User: What surface does this minibinder cover on its target, the archaeal large ribosomal subunit protein uL13?

Target: MRIIDASGCIVGRLASSVAKGLLNGDQIHVINAEMAVFSGTKEMVFGEYIGKRKLNHPRKGPYYPRMPHMMLKRAVRGMIPYQKPRGREAFKRLKVDVGKPTSVGDEKVEMVDKAKMNNYSKYVTLGEVSKVLGAKF

Starting binder: DDDDEDLLEYAKRFFKKKKGEDPIEYLIAAIIMYQAVKDSDDDSPELKELLKKLEKEIERLKNQ

Structure prediction before any mutation:
């Protein structure tokens, strides 16, 4: 079991590294998903779209709140051949959580160095985006 | 870098259609993929074409 801390990691680079590990047969648990980041400000990344389309006009069907761990999990799914049995089995080996669950305890937590963002860059967290979309966590 | 080549392969698979998918979650995933591809150091024509496709898909989703 690989336990990966998403804190300060650029979401796309983290997701691709996780996808590669899953396809190699690894079982992966990503924690602190809300602390993964997009490089740039919210406006630079999304424009005003997300803020303006939010809570007052949610639409079609019963949507669950857009939680950070589900959004990260969806990004990883998009990077594997999910329509094939091998891709589905790989995706089953992925668990993603908000914060650090008690089940992790004192187990060794890994960082993906290639995914880490420079501390002086402007950024928005996945958690901030999720809260604009109505999630509470 | 090998990670950049893997990302290109993953991006090619991104556009496979899923019925009933939450359009907001799909939009966020598309933006995540776009930033990952844009941040790569690979200047190949194939990468540039994928960036154009991702930009078009993101714009389409924002207009829905």
């Amino acid at each position: 079991m690989r336990i990966i801390d998403a804190s300060g990691c650029i979401v796309g680079r983290l997701a691709s590294s996780v996808a590669k590990g899953l396809l190699n047969g690894d079982q992966i648990h990503v924690i602190n998903a809300e602390m993964a980041v997009f490089s740039g400000t919210k406006e630079m990344v999304f424009g005003e779209y997300i803020g303006k389309r939010k809570l007052n006009h949610p639409r079609k069907g019963p949507y669950y709140p857009r939680m950070p761990h589900m959004m990260l999990k969806r990004a990883v799914r998009g990077m594997i051949p999910y329509q094939k049995p091998r891709g589905r089995e790989a995706f089953k080996r992925l668990k993603v959580d908000v914060g650090k669950p008690t089940s992790v305890g004192d187990e060794k937590v890994e960082m993906v160095d290639k995914a880490k963002m420079n501390n002086y860059s402007k950024y928005v967290t996945l958690g901030e985006v999720s809260k604009v979309l109505g999630a509470k966590f | 870098d090998d990670d950049d080549e893997d990302l290109l392969e993953y991006a090619k698979r991104f556009f496979k259609k899923k019925k009933g998918e939450d359009p907001i979650e799909y939009l966020i995933a598309a933006i995540i993929m776009y930033q990952a591809v844009k941040d790569s150091d690979d200047d190949s024509p194939e990468l540039k074409e994928l960036l154009k496709k991702l930009e078009k898909e993101i714009e389409r989703l924002k207009n829905q």

Advisor: It covers a mostly helical face, where the target's hydrophobic Val11, Phe38, Phe46, Met71, Ala75 and Met79 are bordered by its basic Arg13, Lys20, Arg66, Arg74 and Arg77. The binder's second helix lies along the hydrophobic stretch, while its first helix and the connecting loop supply salt bridges. All structures and binding outcomes here are computed predictions, not measurements.

User: Does Gln35Met send binding up, down, or leave it flat?

Advisor: Down, by prediction. The binder's Gln35, in the second helix, hydrogen-bonds to the backbone of the target's Ser39. Methionine lacks the amide for that bond, which may be why the variant cannot be placed reliably. The starting sequence remains the working design.

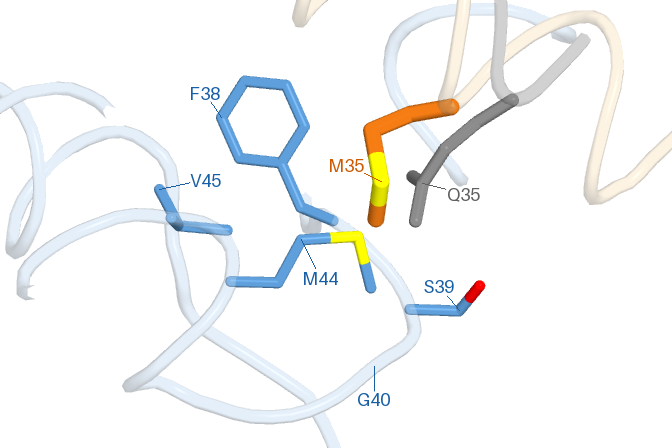
Gln35Met is shown with the old side chain gray, the new one orange, and target residues including Phe38, Ser39 and Val45 blue. In every panel, a dashed line is a polar contact in that particular model; the description keeps to bonds found in a majority of the models.

User: How would you rate Glu25Lys+Leu61Ile?

Advisor: Harmful to predicted binding, most likely. The binder's Glu25 rests against the target's Arg66, while position 61 only grazes the target's Tyr49. No dependable pose emerges. Lysine beside arginine could be repelled, but neither substitution is tested alone.

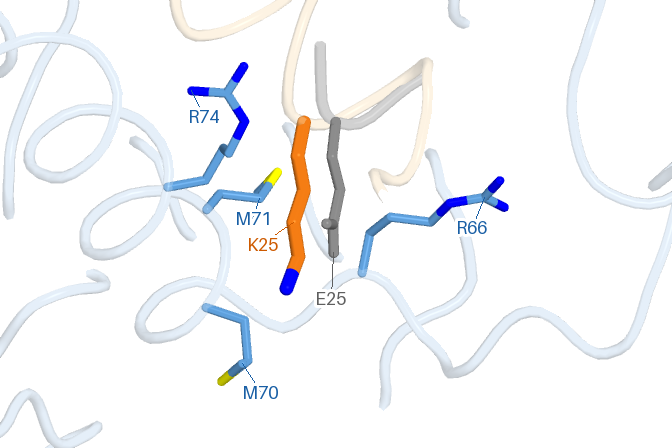
Glu25Lys is overlaid on the earlier pose, near target Arg66, Met71 and Arg74.

User: Could Lys16Tyr+Glu25Ser+Leu61Tyr give a tighter hold?

Advisor: No, the modelled hold stays similar, so none is kept. The new Tyr16 settles against the target's Gln83, the short Ser25 gives up packing with the target's Arg66, and position 61 stays marginal. A gain and a loss may cancel.

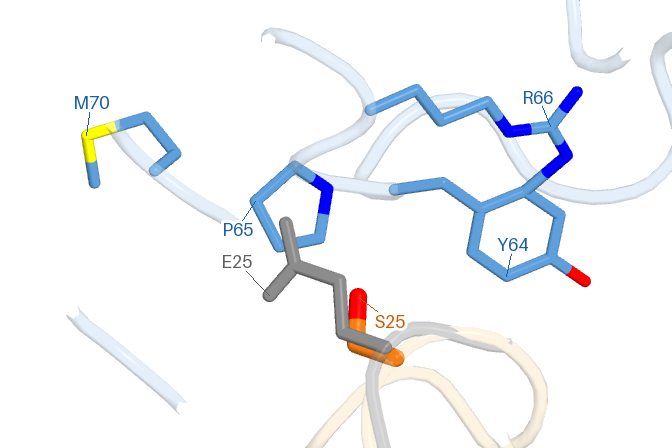
Glu25Ser appears with target Tyr64, Pro65 and Arg66.

User: Up, down, or flat for Ile32Lys?

Advisor: Far down, in the prediction. The binder's Ile32 nestles among the target's Val11, Phe38 and Ala75. Lysine would bury a charge in that nonpolar pocket, a plausible reason no convincing complex forms.

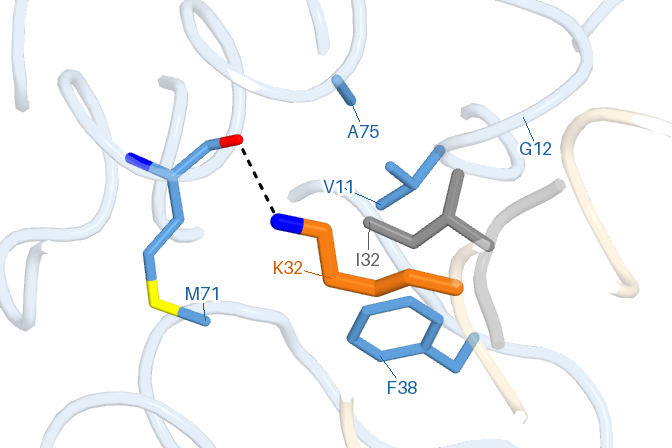
Ile32Lys is drawn with target Val11, Phe38 and Ala75.

User: Rate Asp22Ile+Glu25Phe+Ile28Trp as a modification.

Advisor: Most likely harmful, as computed. It removes the salt bridge from the binder's Asp22 to the target's Arg66, and puts a bulky ring where isoleucine fits against the target's Phe46 and Met71. The pose becomes uncertain, and no single substitution can be blamed.

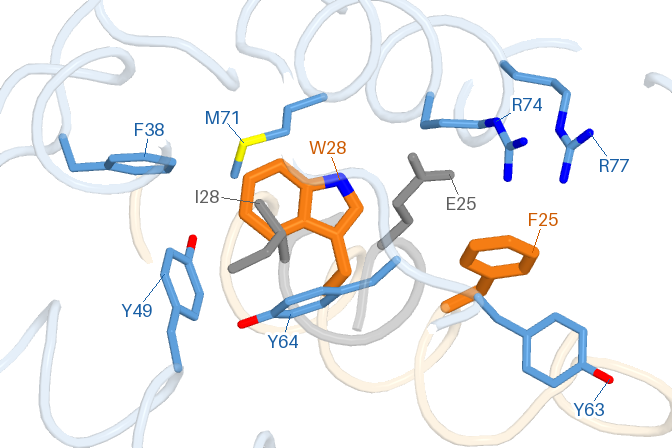
Ile28Trp+Glu25Phe appears among target Phe38, Tyr64, Met71 and Arg74.

User: Could Glu25Asn tighten the hold?

Advisor: No, a looser hold is predicted, with no settled pose. Shorter, neutral asparagine may suit the target's Arg66 less than glutamate does. Serine is tolerated here, though its companion substitutions may compensate.

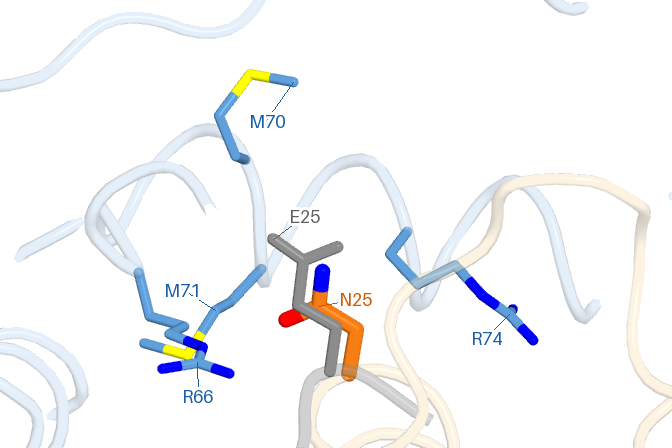
Glu25Asn is superimposed on the earlier pose, beside target Arg66, Met70 and Arg74.

User: Which way does Ile24Val move binding?

Advisor: Predicted binding is flat, so isoleucine stays. Valine, one carbon smaller, still meets the target's Arg66 and Leu133 and adds its Leu55. Either branched side chain seems to serve.

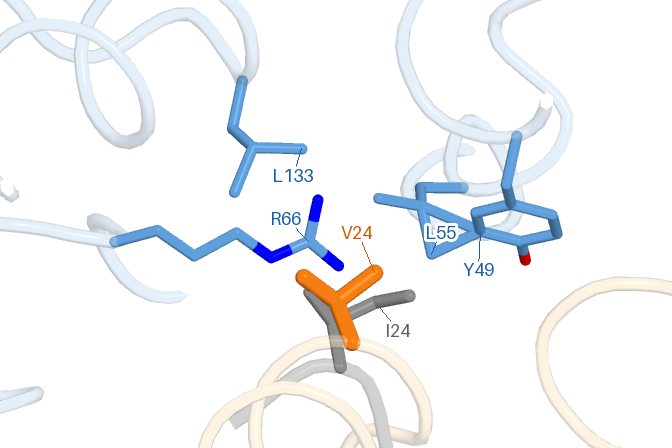
Ile24Val is shown with target Leu55, Arg66 and Leu133.

User: How does Asp22His+Lys62Leu rate?

Advisor: Very harmful, the prediction suggests. The binder again gives up its salt bridge to the target's Arg66, and also replaces the third-helix lysine lying against the target's Tyr49. Either could matter, and there is no trustworthy pose to tell them apart.

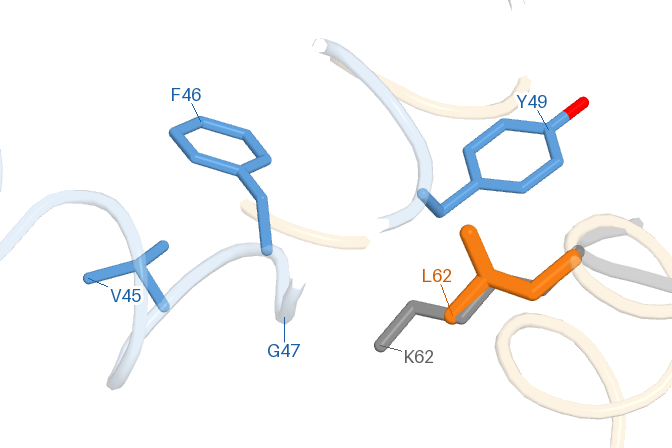
Lys62Leu is laid onto the earlier pose, near target Val45, Phe46 and Tyr49.

User: Could Lys18His+Glu25Trp make the binder grip more tightly?

Advisor: Yes, a tighter hold is predicted, and this becomes the working design. The binder's Lys18 sits near the target's like-charged Arg77, whereas histidine makes no lasting contact. At position 25, tryptophan trades the target's Arg66 for its Tyr64, Pro65, Met71 and Arg74. Less repulsion and a broad ring's packing may both help. The pose shifts, and the binder's Asp3 loses its salt bridges to the target's Lys20 and Lys114.

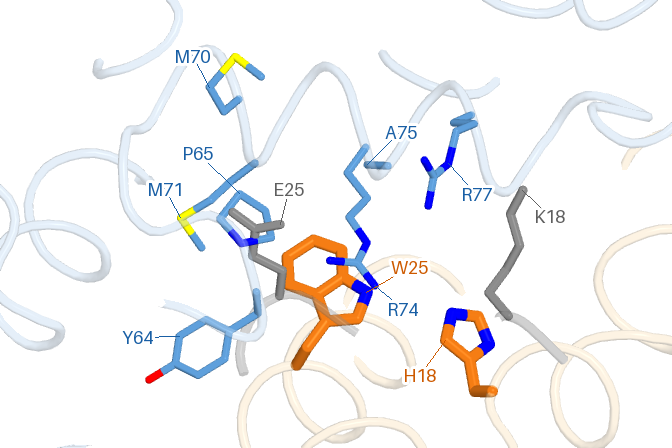
Lys18His+Glu25Trp appears with target Tyr64, Pro65, Met71, Arg74 and Arg77.

User: Is binding up, down, or flat with Asp6Ile?

Advisor: Up, as modelled, and the substitution is carried forward. In the shifted pose, the binder's Asp6 has no stable partner. Isoleucine reaches from the first helix to the target's Ser16, Lys20 and Met79, probably helping by covering methionine and the hydrocarbon part of lysine.

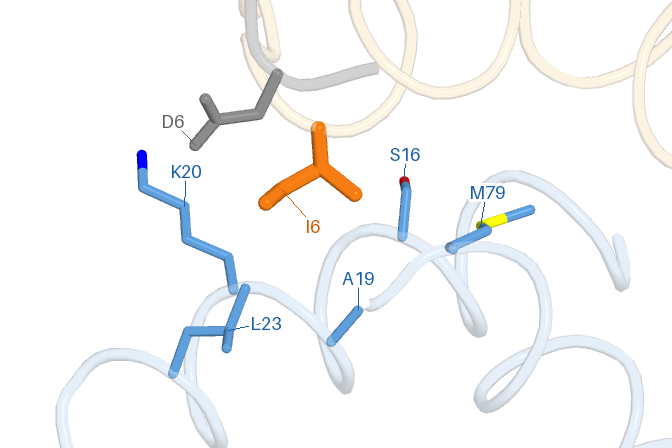
Asp6Ile is drawn with target Ser16, Lys20 and Met79.

User: What is your rating of Tyr10Arg+Asp22His+Ile24Val?

Advisor: Beneficial to predicted binding, most likely, and all three join the working design. Arginine keeps tyrosine's contact with the target's Met79 and donates a hydrogen bond to the backbone of its Ile80. The binder's His22 leans on the target's Tyr64, as aspartate does in this pose, so no salt bridge is sacrificed. Valine also touches that ring and exchanges the target's Tyr49 for Ile50. Elsewhere, the binder's Lys17 gains a bond to the target's Gly78 backbone, and its Asp3 pairs with the target's Lys20 again. The added polar contacts may explain the gain, but the credit cannot be divided.

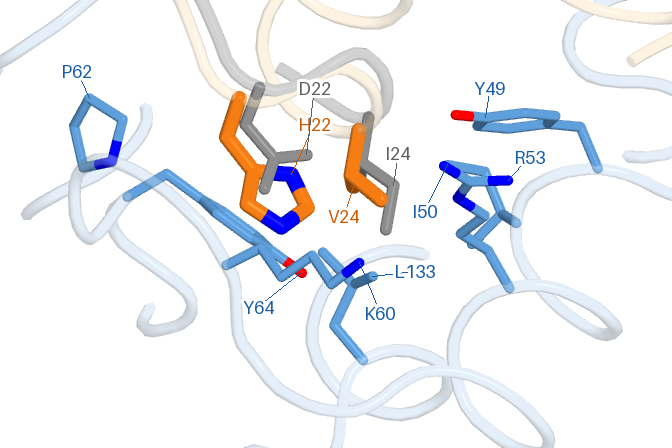
Asp22His+Ile24Val is shown beside target Tyr49, Ile50 and Tyr64.

User: Could Met33Trp strengthen the hold?

Advisor: No, the computed hold is looser. Both side chains meet the target's Met79, but the binder's Ile6 leaves the target's Lys20, and the bond to the target's Gly78 disappears. The larger ring may nudge the first helix aside.

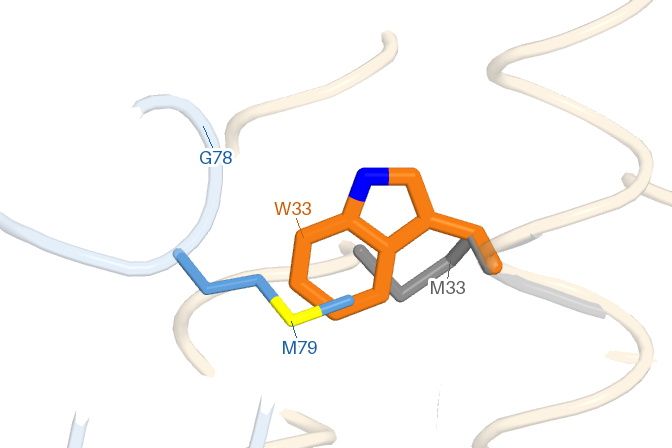
Met33Trp appears beside target Gly78 and Met79.

User: Up, down, or flat for Glu5Lys+Met33Trp+Gln35Glu?

Advisor: Flat, by prediction, leaving the working design unchanged. Position 5 has no steady partner either way, and tryptophan stays on the target's Met79. Glutamate moves position 35's backbone hydrogen bond from the target's Ser39 to its Gly12. Since Met33Trp alone is unfavorable, its companions apparently offset it.

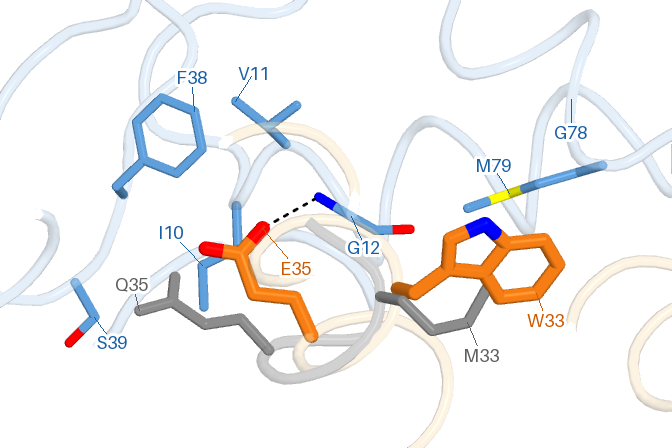
Met33Trp+Gln35Glu is drawn with target Ile10, Gly12, Ser39 and Met79.

User: Rate Gln35Val for binding.

Advisor: Severely harmful, most likely, with no reliable pose predicted. Glutamine lies against the target's Phe38 while bonding to its Ser39 backbone. Valine is short, cannot make that bond and is less suited to a helix, all plausible costs.

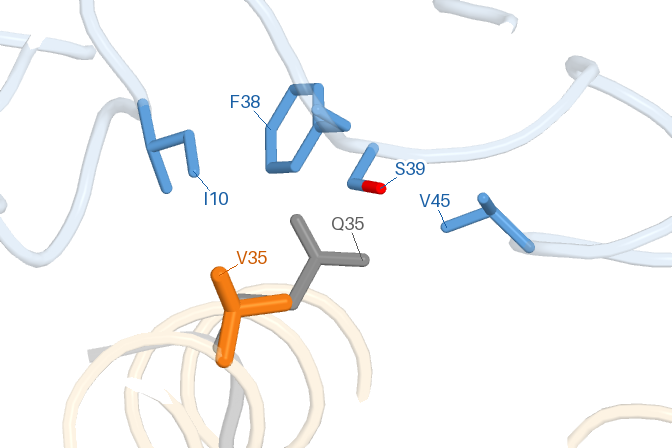
Gln35Val is overlaid on the earlier pose, near target Phe38 and Ser39.

User: Could Gln35Glu+Asp39Gly give a firmer hold?

Advisor: No, a looser one is expected. Glutamate again bonds to the target's Gly12 backbone, while glycine, replacing a loop aspartate without a steady partner, only brushes the target's Arg13. The binder's Asp1 and Asp3 lose their salt bridges to the target's Lys114, but that also happens in the neutral trial containing Gln35Glu, so it hardly explains the drop.

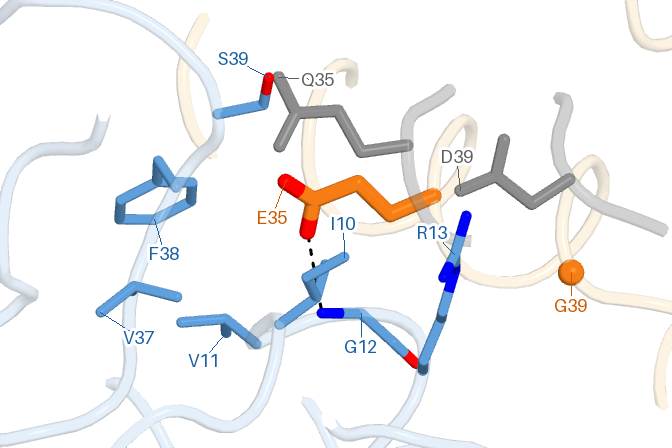
Gln35Glu+Asp39Gly appears with target Ile10, Gly12 and Arg13.

User: Does Gln35Ser take binding up, down, or nowhere?

Advisor: Sharply down, as computed. Serine still touches the target's Phe38 but seems too short to bond to its Ser39 backbone. The binder's Leu27 and Ile28 also lose the target's Phe46 and Ile50, respectively, suggesting that position 35 helps seat the whole helix.

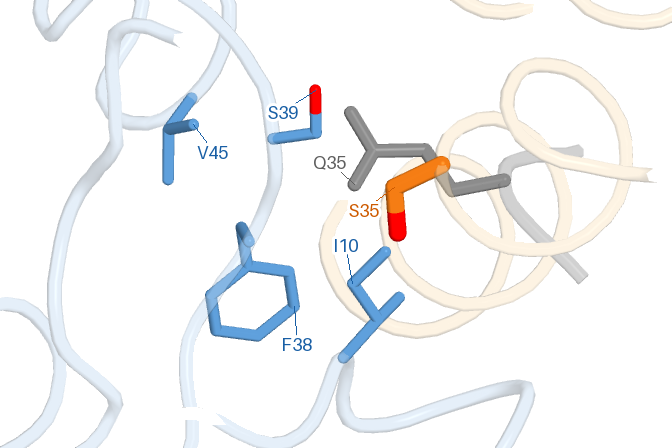
Gln35Ser is shown with target Phe38, Ser39 and Val45.

User: How do you rate Asp3Tyr?

Advisor: Most likely neutral for predicted binding, so it is not kept. Aspartate's salt bridges to the target's Lys20 and Lys114 give way to ring packing against its Ser16, Ala19, Lys20 and Leu23, plus a hydrogen bond to its Met79 backbone. With other first-helix contacts also rearranging, the trade appears even.

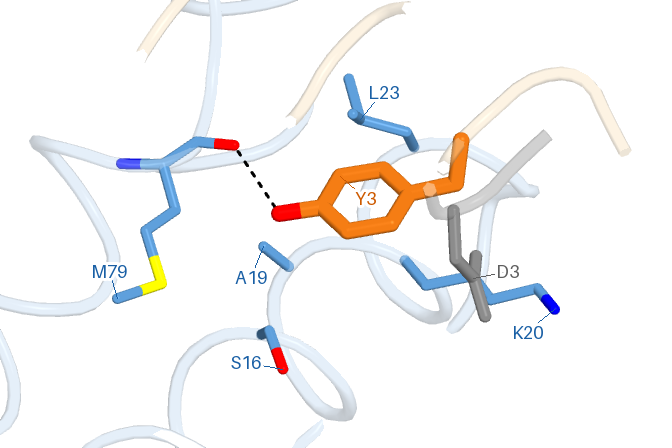
Asp3Tyr is shown with the old binder laid onto the new pose, near target Ser16, Lys20, Leu23 and Met79.

User: Could Met33Trp+Glu59Asp hold the target more tightly?

Advisor: No, the modelled hold loosens. Position 59, in the third helix, stays out of steady contact. Tryptophan meets the target's Met79 while the binder's Ile6 again loses the target's Lys20, echoing Met33Trp alone.

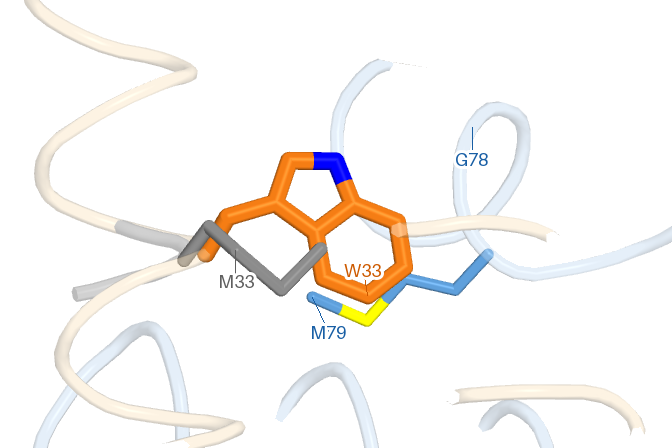
Met33Trp is drawn with target Gly78 and Met79.

User: Up, down, or flat for Asp2Trp+Leu7Ser+Arg10Tyr?

Advisor: Down, in the prediction. Tryptophan finds the target's Arg13, but serine forfeits leucine's packing against the target's Met79, and tyrosine lacks arginine's bond to the target's Ile80 backbone. The binder's Met33 also leaves that methionine. These losses probably outweigh the new contacts.

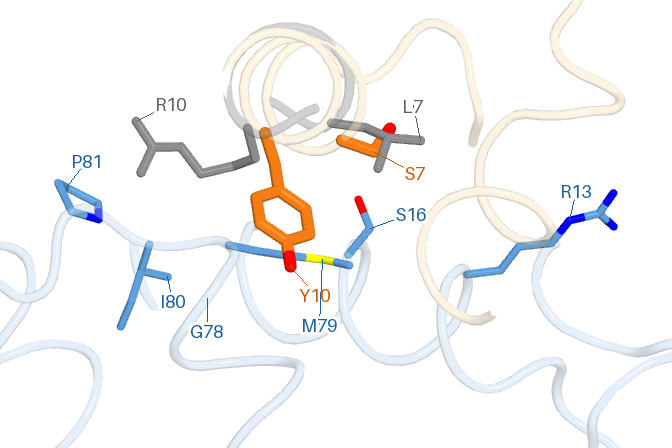
Leu7Ser+Arg10Tyr appears with target Ser16, Gly78, Met79 and Ile80.

User: Which design comes out best overall?

Advisor: The working design carrying Asp6Ile+Tyr10Arg+Lys18His+Asp22His+Ile24Val+Glu25Trp, which is predicted to bind far better than the start.

Final binder: DDDDEILLERAKRFFKKHKGEHPVWYLIAAIIMYQAVKDSDDDSPELKELLKKLEKEIERLKNQ

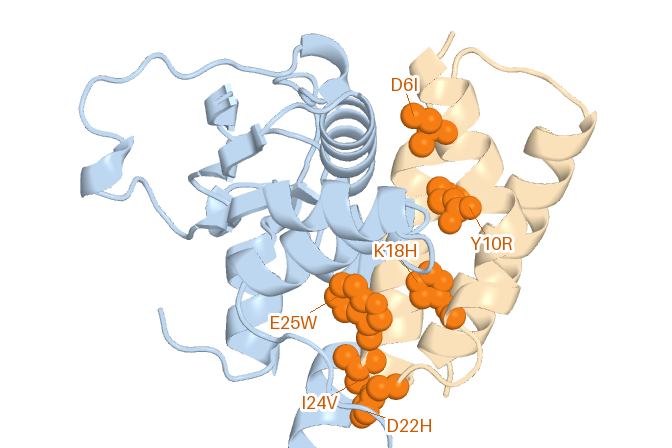
The whole final complex shows the target in pale blue and the binder in pale orange, with side chains that differ from the start as orange spheres.

User: What does this target want from a binder?

Advisor: The predictions favor a hydrophobic second helix, with the binder's Leu27, Ile28, Ile31 and Ile32 covering the patch around the target's Phe38, Phe46 and Met71. Position 35 does best with a long polar side chain that reaches the target's backbone: glutamine serves, while glutamate gives mixed results in combinations. Isoleucine at position 6 helps on its own, and the binder's Leu7 and Met33 cover the target's Met79.

Other favored features arrive only in groups: tryptophan at 25 with histidine replacing lysine at 18, and a backbone-bonding arginine at 10 with histidine at 22 and valine at 24 against the target's Tyr64.

The predictions argue against lysine in the pocket at 32, against methionine, valine or serine at 35, and against tryptophan on its own at 33, where extra bulk finds no new partner.